# Substitutions in a minibinder designed against a bacterial endonuclease domain-containing protein

The target is an endonuclease domain-containing protein from bacteria.

Target sequence: MTKAEACLWKYALRAGQMMGYRFRRQRPALQYIADFLCKELKLVIEVDGITHQCDETGEKDKRKTRDLENAGFKVIRFTDEDVLKNMSGVVERIERVVEAMGRSAPPPNPRQQGTVGGCRRLDE

Starting minibinder sequence: PFDYDKYASSPYSTIERISKFLDYLEDKYPDEEDKLYEGRNVSPIFLKELIREIKNFLRFLIKVILAQ

Here is the predicted structure of the unmutated complex.
């Protein structure tokens, strides 16, 4: 885990601090490992190091993004520099994306997500 | 009609089970950075090492089994 990834996790994503949504680190999404994944929103956040920016083709990153988007994931990307030098801008962009996705998510009256095989109220 | 042997042997199913097990571990034992455990007697080093090993195993499975 890079320094930028650790900072983003600590200051923005851990413990549901991003608007109550639970993010996971280093999780599978299709044939890929996402740096950060919110399964509820199908939101992938990638922090790309300087080595990725020096990739002359950039085709690997573009293919990953296209494959994930075709499967219904939203993908947003930041550089290490974005995270380390402009955390407030990174947080604001993530907040806007999460808010927009949350507006189209299930209604505010929550079904209990932690109810696994337990009793649940029948819907109307 | 449902074939448990076929489903259980699928590498996609294995990856999904491991991913869900990691979610369970992190929810059950919240990751507290730098070993700050709020009144719990769980070794932070052991649990972090276990989670890290499971994540590395996931990377191996994806690269070898699913990457074609």
């Amino acid at each position: 885990m890079t320094k930028a990834e650790a900072c983003l996790w600590k200051y923005a994503l851990r413990a549901g601090q991003m608007m109550g949504y639970r993010f996971r680190r280093q999780r599978p999404a299709l044939q890929y490992i996402a740096d950060f994944l919110c399964k509820e929103l199908k939101l992938v956040i990638e922090v790309d190091g300087i080595t990725h920016q020096c990739d002359e083709t950039g085709e690997k990153d573009k293919r990953k993004t296209r494959d994930l988007e075709n499967a219904g994931f939203k993908v947003i990307r930041f550089t290490d520099e974005d995270v380390l030098k402009n955390m407030s801008g990174v947080v604001e962009r993530i907040e806007r994306v999460v808010e927009a996705m949350g507006r189209s998510a299930p209604p505010p009256n929550p079904r209990q997500q932690g109810t696994v095989g337990g009793c649940r109220r029948l819907d109307e | 009609p449902f074939d448990y042997d076929k489903y259980a042997s699928s590498p996609y199913s294995t990856i999904e089970r491991i991913s869900k097990f990691l979610d369970y571990l992190e929810d059950k034992y919240p990751d507290e950075e730098d070993k700050l455990y709020e009144g719990r007697n769980v070794s932070p080093i052991f649990l972090k090492e276990l989670i890290r090993e499971i994540k590395n195993f996931l990377r191996f499975l994806i690269k070898v089994i699913l990457a074609q």

All structures, outcomes and statements about binding given here come from computational prediction, not from measurement.

## Design 1: D23G/K55I

D23G/K55I is predicted to be deleterious relative to the starting binder, which serves as the reference. It removes a carboxylate from binder helix 2 and a positive charge from helix 4. Neither sequence has a confidently placed binding mode, so contacts cannot explain the difference. The reference is unchanged.

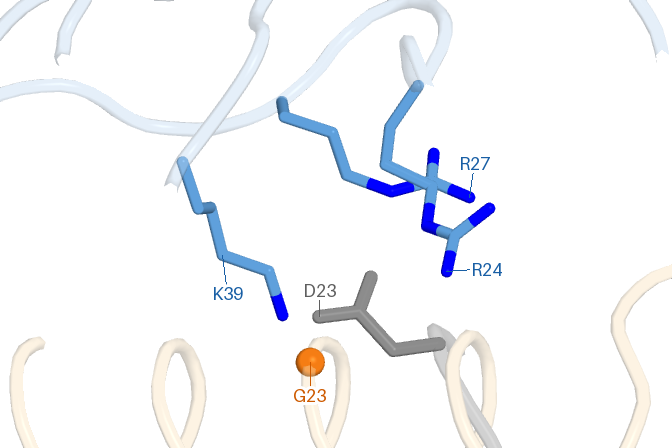
D23G near target Arg24, Arg27 and Lys39, with the old side chain gray, the new one orange and target residues blue in all close-ups. In every panel, a dashed line is a polar contact in that particular model; the description keeps to bonds found in a majority of the models.

## Design 2: D31K/R59P

The predicted effect of D31K/R59P is neutral. It reverses a charge in binder helix 3 and places proline, a poor helix former, in helix 4. The binder's position on the target remains uncertain, and neither substitution is kept.

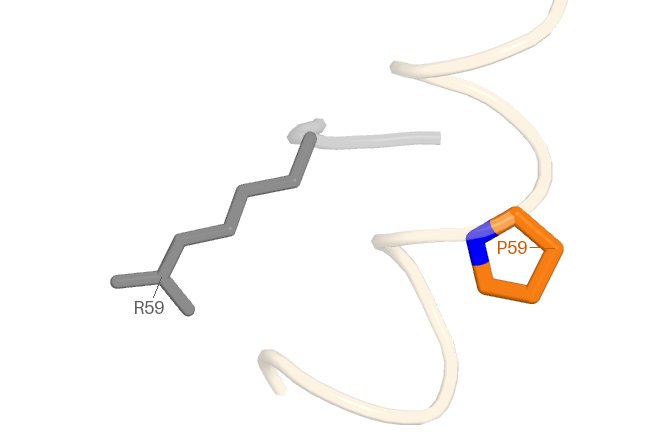
R59P, with the old binder superposed on the new pose and no target residue close enough to draw.

## Design 3: I15Y/K20E

I15Y/K20E, in binder helix 2, is predicted to be beneficial. A defined complex now emerges, in which binder Tyr15 rests against target Leu30 and binder Glu20 forms a salt bridge with target Lys39. The aromatic ring offers a broad nonpolar surface, and the glutamate plausibly turns repulsion between lysines into attraction, although the two effects are not separated. This design becomes the reference.

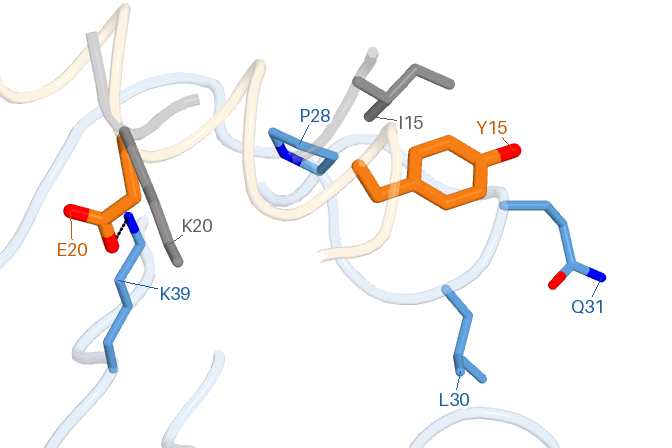
I15Y/K20E with target Pro28, Leu30, Gln31 and Lys39.

## Design 4: E26K/D34N

E26K/D34N is predicted to be strongly deleterious. In the reference, binder Glu26 in helix 2 pairs with target Arg22, Arg24, Arg25 and Arg27, while binder Asp34 in helix 3 pairs with target Arg14 and Arg25. The variant has no reliable pose, probably because it removes both acids and puts a positive charge against the arginine cluster. It is not retained.

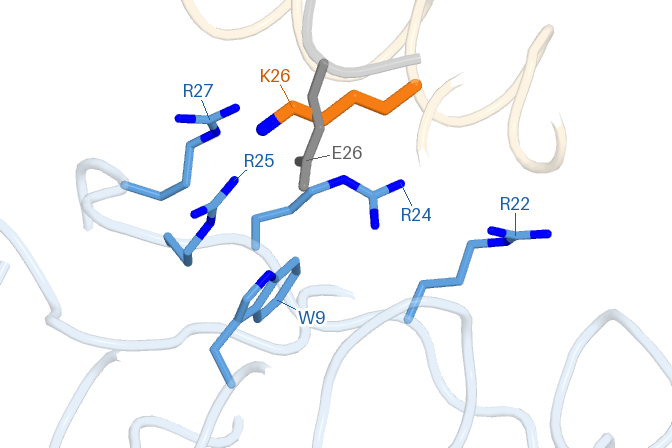
E26K with target Trp9, Arg22, Arg24, Arg25 and Arg27.

## Design 5: E26P/D27F

A strongly deleterious effect is predicted for E26P/D27F. Binder Asp27 reinforces its neighbor Glu26 through salt bridges to target Arg22 and Arg24. Neither replacement carries a charge, and proline may also distort helix 2. The model no longer places the binder with confidence, and the reference stands.

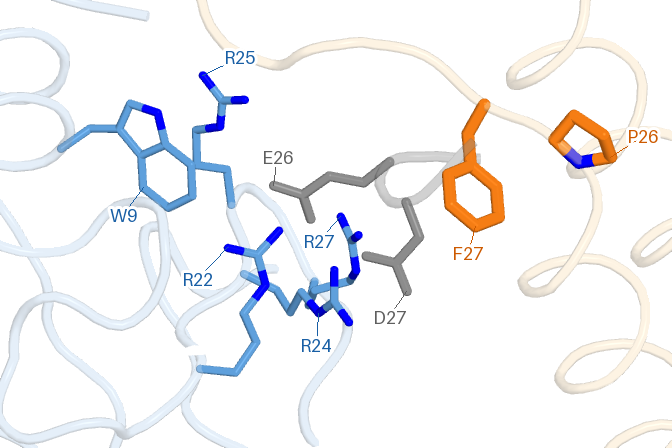
E26P/D27F superposed on the earlier pose, with target Trp9, Arg22, Arg24, Arg25 and Arg27.

## Design 6: E20M/Y37I

E20M/Y37I is predicted to be deleterious. Methionine cannot reproduce the salt bridge from binder Glu20 to target Lys39. Isoleucine lacks the flat ring with which binder Tyr37, in helix 3, lies against target Met1, Arg25 and Gln26. Either loss could explain why the pose becomes uncertain, and both substitutions are discarded.

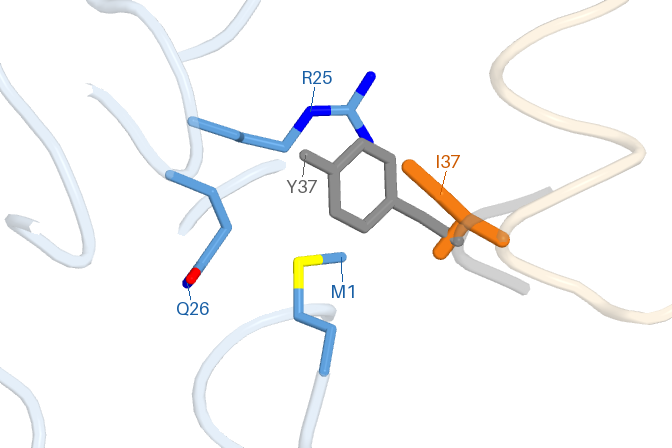
Y37I with target Met1, Arg25 and Gln26.

## Design 7: E26D/Y37F

E26D/Y37F is predicted to be strongly beneficial. Binder Phe37 keeps the packing on target Met1, Arg25 and Gln26, suggesting that the hydroxyl is dispensable. The shorter binder Asp26 still pairs with target Arg22, Arg24 and Arg27, but not Arg25. Binder Glu33 gains a salt bridge to target Arg27, and binder Asp34 loses its bridge to target Arg14.

Negative charge and aromatic packing are both preserved, but these small rearrangements do not readily explain so large a gain. This design is the new reference.

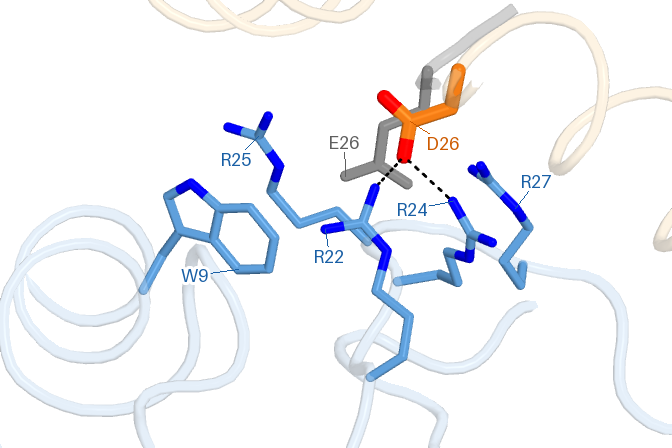
E26D with target Trp9, Arg22, Arg24, Arg25 and Arg27.

## Design 8: E20G/D23N

For E20G/D23N, the prediction is strongly deleterious. Binder Asp23 packs against target Arg24 and forms salt bridges with Arg24, Arg27 and Lys39, sharing the lysine with binder Glu20. The substitutions remove both acidic partners of that lysine, and glycine may loosen helix 2. No dependable pose remains, and the reference is kept.

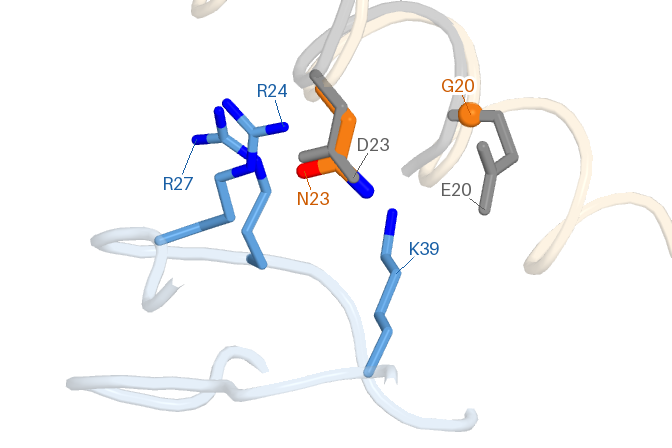
E20G/D23N superposed on the earlier pose, with target Arg24, Arg27 and Lys39.

## Design 9: D26E/E33I

D26E/E33I is predicted to be beneficial. The restored binder Glu26 pairs with target Arg24, Arg25 and Arg27, exchanging Arg22 for Arg25. In helix 3, binder Glu33 had packed on target Arg25 and bridged to Arg25 and Arg27, whereas Ile33 only grazes Arg25. Binder Tyr15 gains contact with target Pro28.

The salt bridges at position 33 thus appear dispensable, perhaps because the longer Glu26 serves the same arginines. Both substitutions enter the reference.

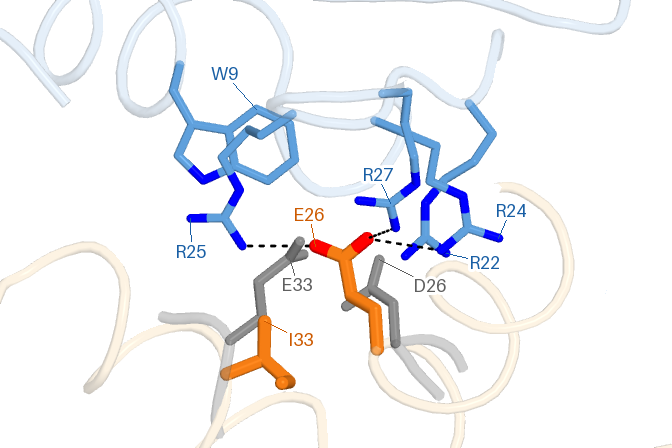
D26E/E33I with target Trp9, Arg22, Arg24, Arg25 and Arg27.

## Design 10: Y15T/D23N

The combination Y15T/D23N is predicted to be deleterious. Binder Tyr15 covers target Pro28, Leu30 and Gln31, but the smaller threonine reaches only Pro28. Binder Asn23 still packs on target Arg24, yet trades the aspartate's salt bridges for a hydrogen bond to target Arg27. Binder Ser19 also loses a hydrogen bond to target Lys39.

New contacts from binder Glu26 and Asp34 to target Trp9, and from Asp34 to target Arg14, apparently do not compensate, and the reference stays. Because a pose survives D23N here, E20G probably contributed to its loss in design 8.

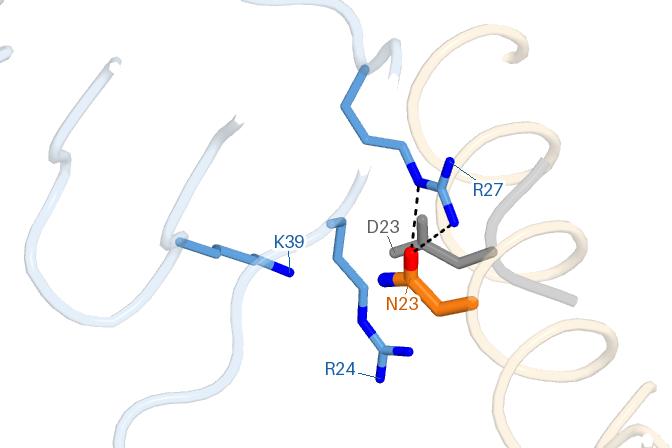
D23N with target Arg24, Arg27 and Lys39.

## Design 11: Y15I/S19Q

Y15I/S19Q is predicted to be strongly deleterious. Binder Ile15 makes no persistent contact in place of the tyrosine's packing. Binder Ser19, in helix 2, touches target Pro28 and hydrogen-bonds to target Lys39, including through backbone. Gln19 keeps Pro28 but bonds to target Arg27 instead, and the backbone hydrogen bond between binder Leu22 and that arginine disappears.

The longer side chain may disturb a close fit. Binder Asp34 and Glu38 gain contacts with target Trp9 and Lys10, respectively, but the design is not carried forward.

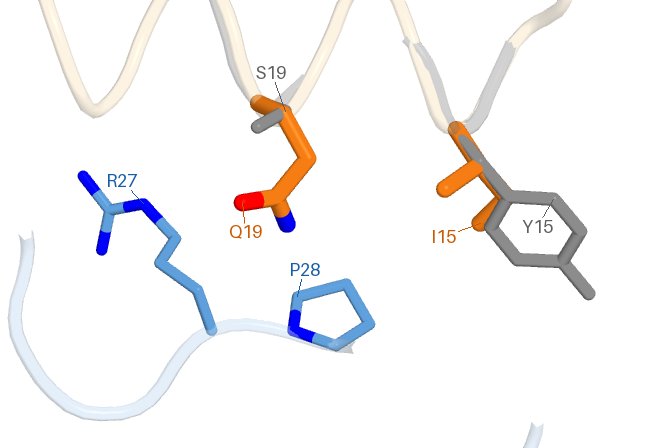
Y15I/S19Q, with the old binder superposed on the new pose, beside target Arg27 and Pro28.

## Design 12: E20G/E26L

The models predict E20G/E26L to be strongly deleterious. It removes the link from binder Glu20 to target Lys39 and leaves a nonpolar leucine where binder Glu26 met the target's arginines. With charge complementarity presumably weakened at both sites, the binding mode is unresolved. The reference is unchanged.

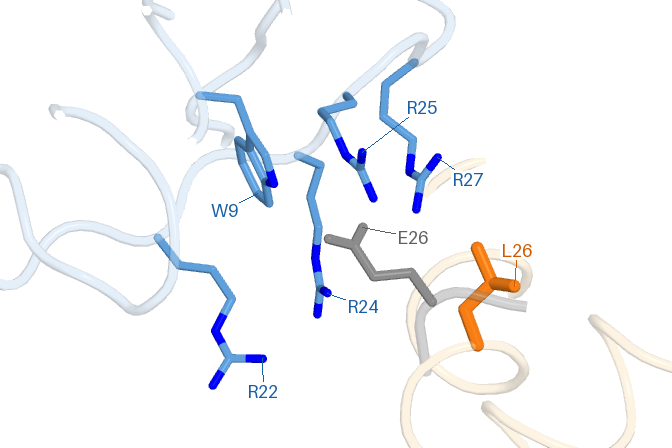
E26L with target Trp9, Arg22, Arg24, Arg25 and Arg27.

## Design 13: E20L/D27E

E20L/D27E is predicted to be strongly deleterious. Binder Glu27 preserves the charge that paired with target Arg22 and Arg24, though with a longer reach, while binder Leu20 cannot form a salt bridge with target Lys39. The pose becomes uncertain, as in the earlier replacements of Glu20, but a cost from lengthening Asp27 cannot be excluded. Neither substitution is adopted.

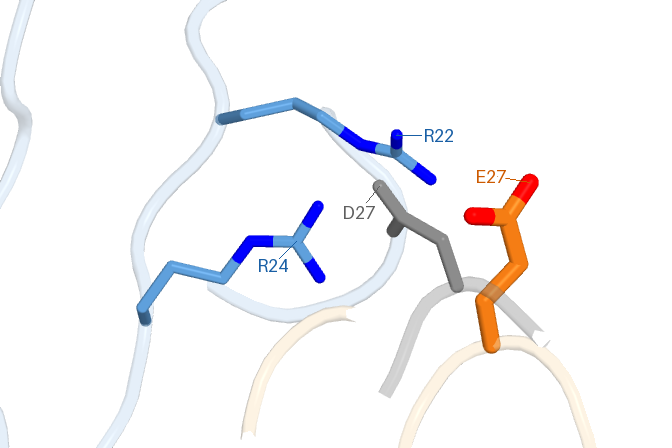
D27E with target Arg22 and Arg24.

## Design 14: I18Y/F37L

The predicted effect of I18Y/F37L is strongly deleterious. Binder position 18, in helix 2, has no lasting target contact with either side chain. Binder Leu37 retains target Arg25 but loses Met1 and Gln26, and binder Tyr15 loses target Leu30 and Gln31.

Binder Asp34 gains target Trp9 and Arg14, and binder Glu38 gains target Lys10, suggesting that the binder shifts. Leucine may be a poor stand-in for the ring, although Tyr18 could also alter the fold. The reference stands.

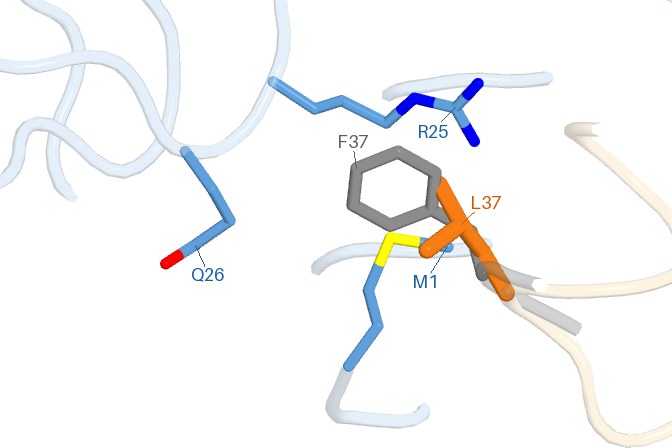
F37L with target Met1, Arg25 and Gln26.

## Design 15: D23W/E26Q

D23W/E26Q is predicted to be strongly deleterious. Tryptophan puts uncharged bulk where binder Asp23 met target Arg24, Arg27 and Lys39. Glutamine keeps the shape of binder Glu26 without its charge. The absence of a reliable pose is consistent with a need for carboxylates here, and the design is set aside.

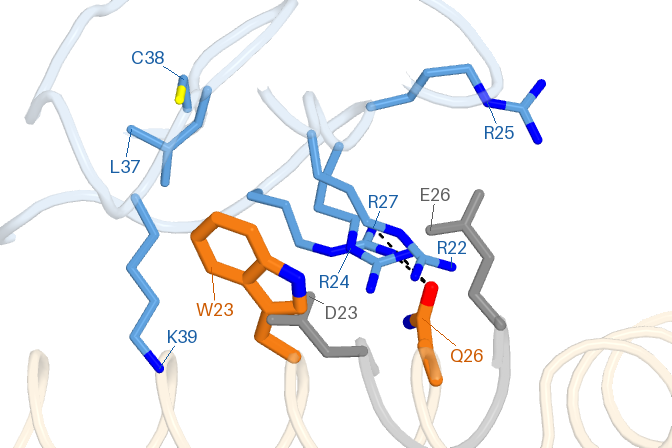
D23W/E26Q with target Arg22, Arg24, Arg25, Arg27, Leu37, Cys38 and Lys39.

## Design 16: D23N/E26P

A strongly deleterious outcome is predicted for D23N/E26P. The same two binder acids lose their charge, this time with a proline that may disrupt helix 2. Unlike design 10, which also carries Asn23, this variant cannot be placed confidently, pointing to an added cost from replacing Glu26. The reference is retained.

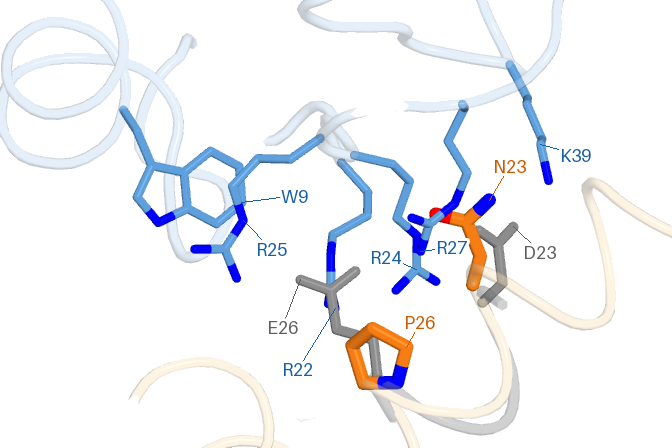
D23N/E26P superposed on the earlier pose, with target Trp9, Arg22, Arg24, Arg25, Arg27 and Lys39.

## Design 17: E26D/D34T

E26D/D34T is predicted to be strongly deleterious. Binder Asp26 keeps the glutamate's salt bridges and adds target Arg22, while binder Thr34 offers target Arg25 a hydrogen bond in place of a salt bridge. Since Asp26 was accommodated in design 7, the loss of Asp34 is the likelier cause, perhaps aggravated by the absence of binder Glu33. The substitutions are dropped.

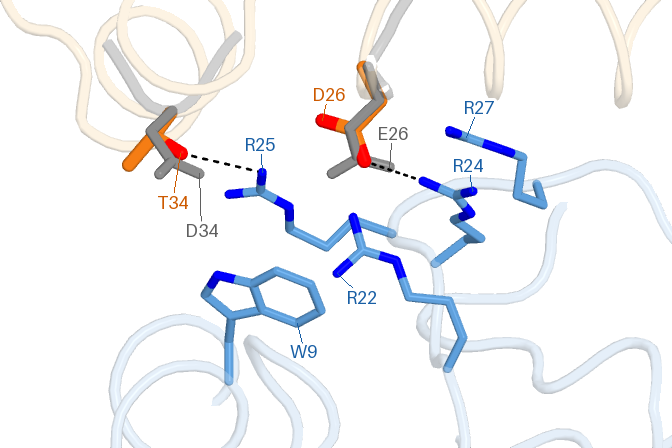
E26D/D34T with target Trp9, Arg22, Arg24, Arg25 and Arg27.

## Design 18: P11K/D31K

P11K/D31K is predicted to be beneficial. Neither binder position 11, in a loop, nor position 31, in helix 3, contacts the target consistently before or after substitution. Contacts therefore do not explain the gain, which might reflect the binder's own conformation. This design becomes the reference.

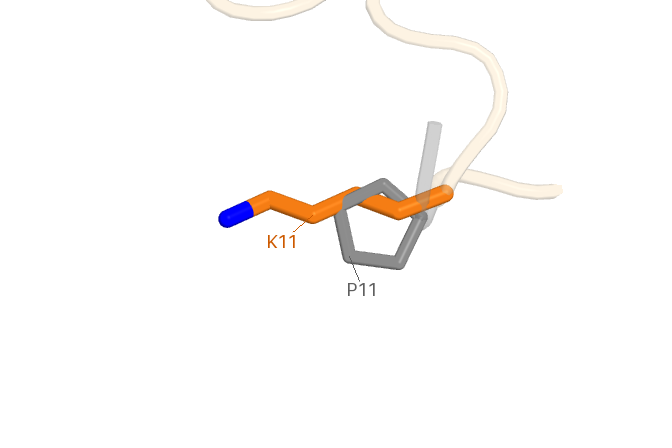
P11K, with no target residue close enough to draw.

## Design 19: L22Y/D23A

L22Y/D23A is predicted to be strongly deleterious. Binder Leu22, in helix 2, packs against target Arg27 and shares a backbone hydrogen bond with it. Tyrosine may crowd this contact, while alanine eliminates the salt bridges of binder Asp23. The pose is no longer well defined, and the reference is kept.

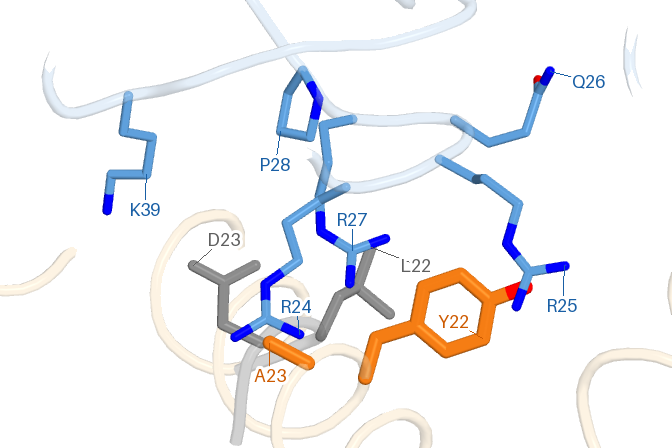
L22Y/D23A with target Arg24, Arg25, Gln26, Arg27, Pro28 and Lys39.

## What the predictions favor at this target

The best binder is design 18, which carries P11K/I15Y/K20E/D31K/E33I/Y37F relative to the start. It is predicted to be far better than the starting sequence and has a confidently modelled interface.

Final sequence: PFDYDKYASSKYSTYERISEFLDYLEDKYPKEIDKLFEGRNVSPIFLKELIREIKNFLRFLIKVILAQ

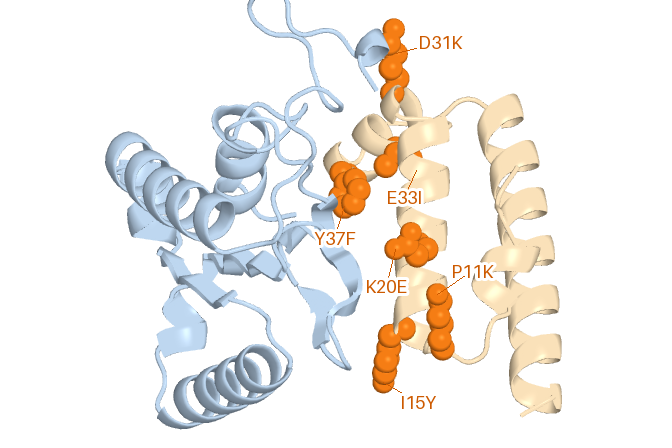
The final complex, with the target pale blue, the binder pale orange and side chains that differ from the start as orange spheres.

The predictions favor an acidic binder face against the target's Arg22, Arg24, Arg25, Arg27 and Lys39. In helix 2, binder Glu20 pairs with the lysine, Asp23 links it to the arginine cluster, and Glu26 and Asp27 engage the arginines. Binder Asp34 reaches target Arg25 from helix 3. Position 26 can accommodate either acid, depending on context, and position 33 need not be charged.

Aromatic rings are favored on either side of these acids: binder Tyr15 on target Pro28, Leu30 and Gln31, and binder Phe37 on target Met1, Arg25 and Gln26. A small polar residue at binder position 19 and leucine at 22 appear to suit the close hydrogen bonding to target Lys39 and Arg27, respectively.

Because substitutions were made in pairs, preferences at single positions remain inferences. Taken together, the predictions argue against removing the charge at binder positions 20, 23, 26, 27 or 34, replacing the rings at 15 or 37 with smaller side chains, enlarging 19 or 22, and placing glycine or proline in the contacting stretch of helix 2.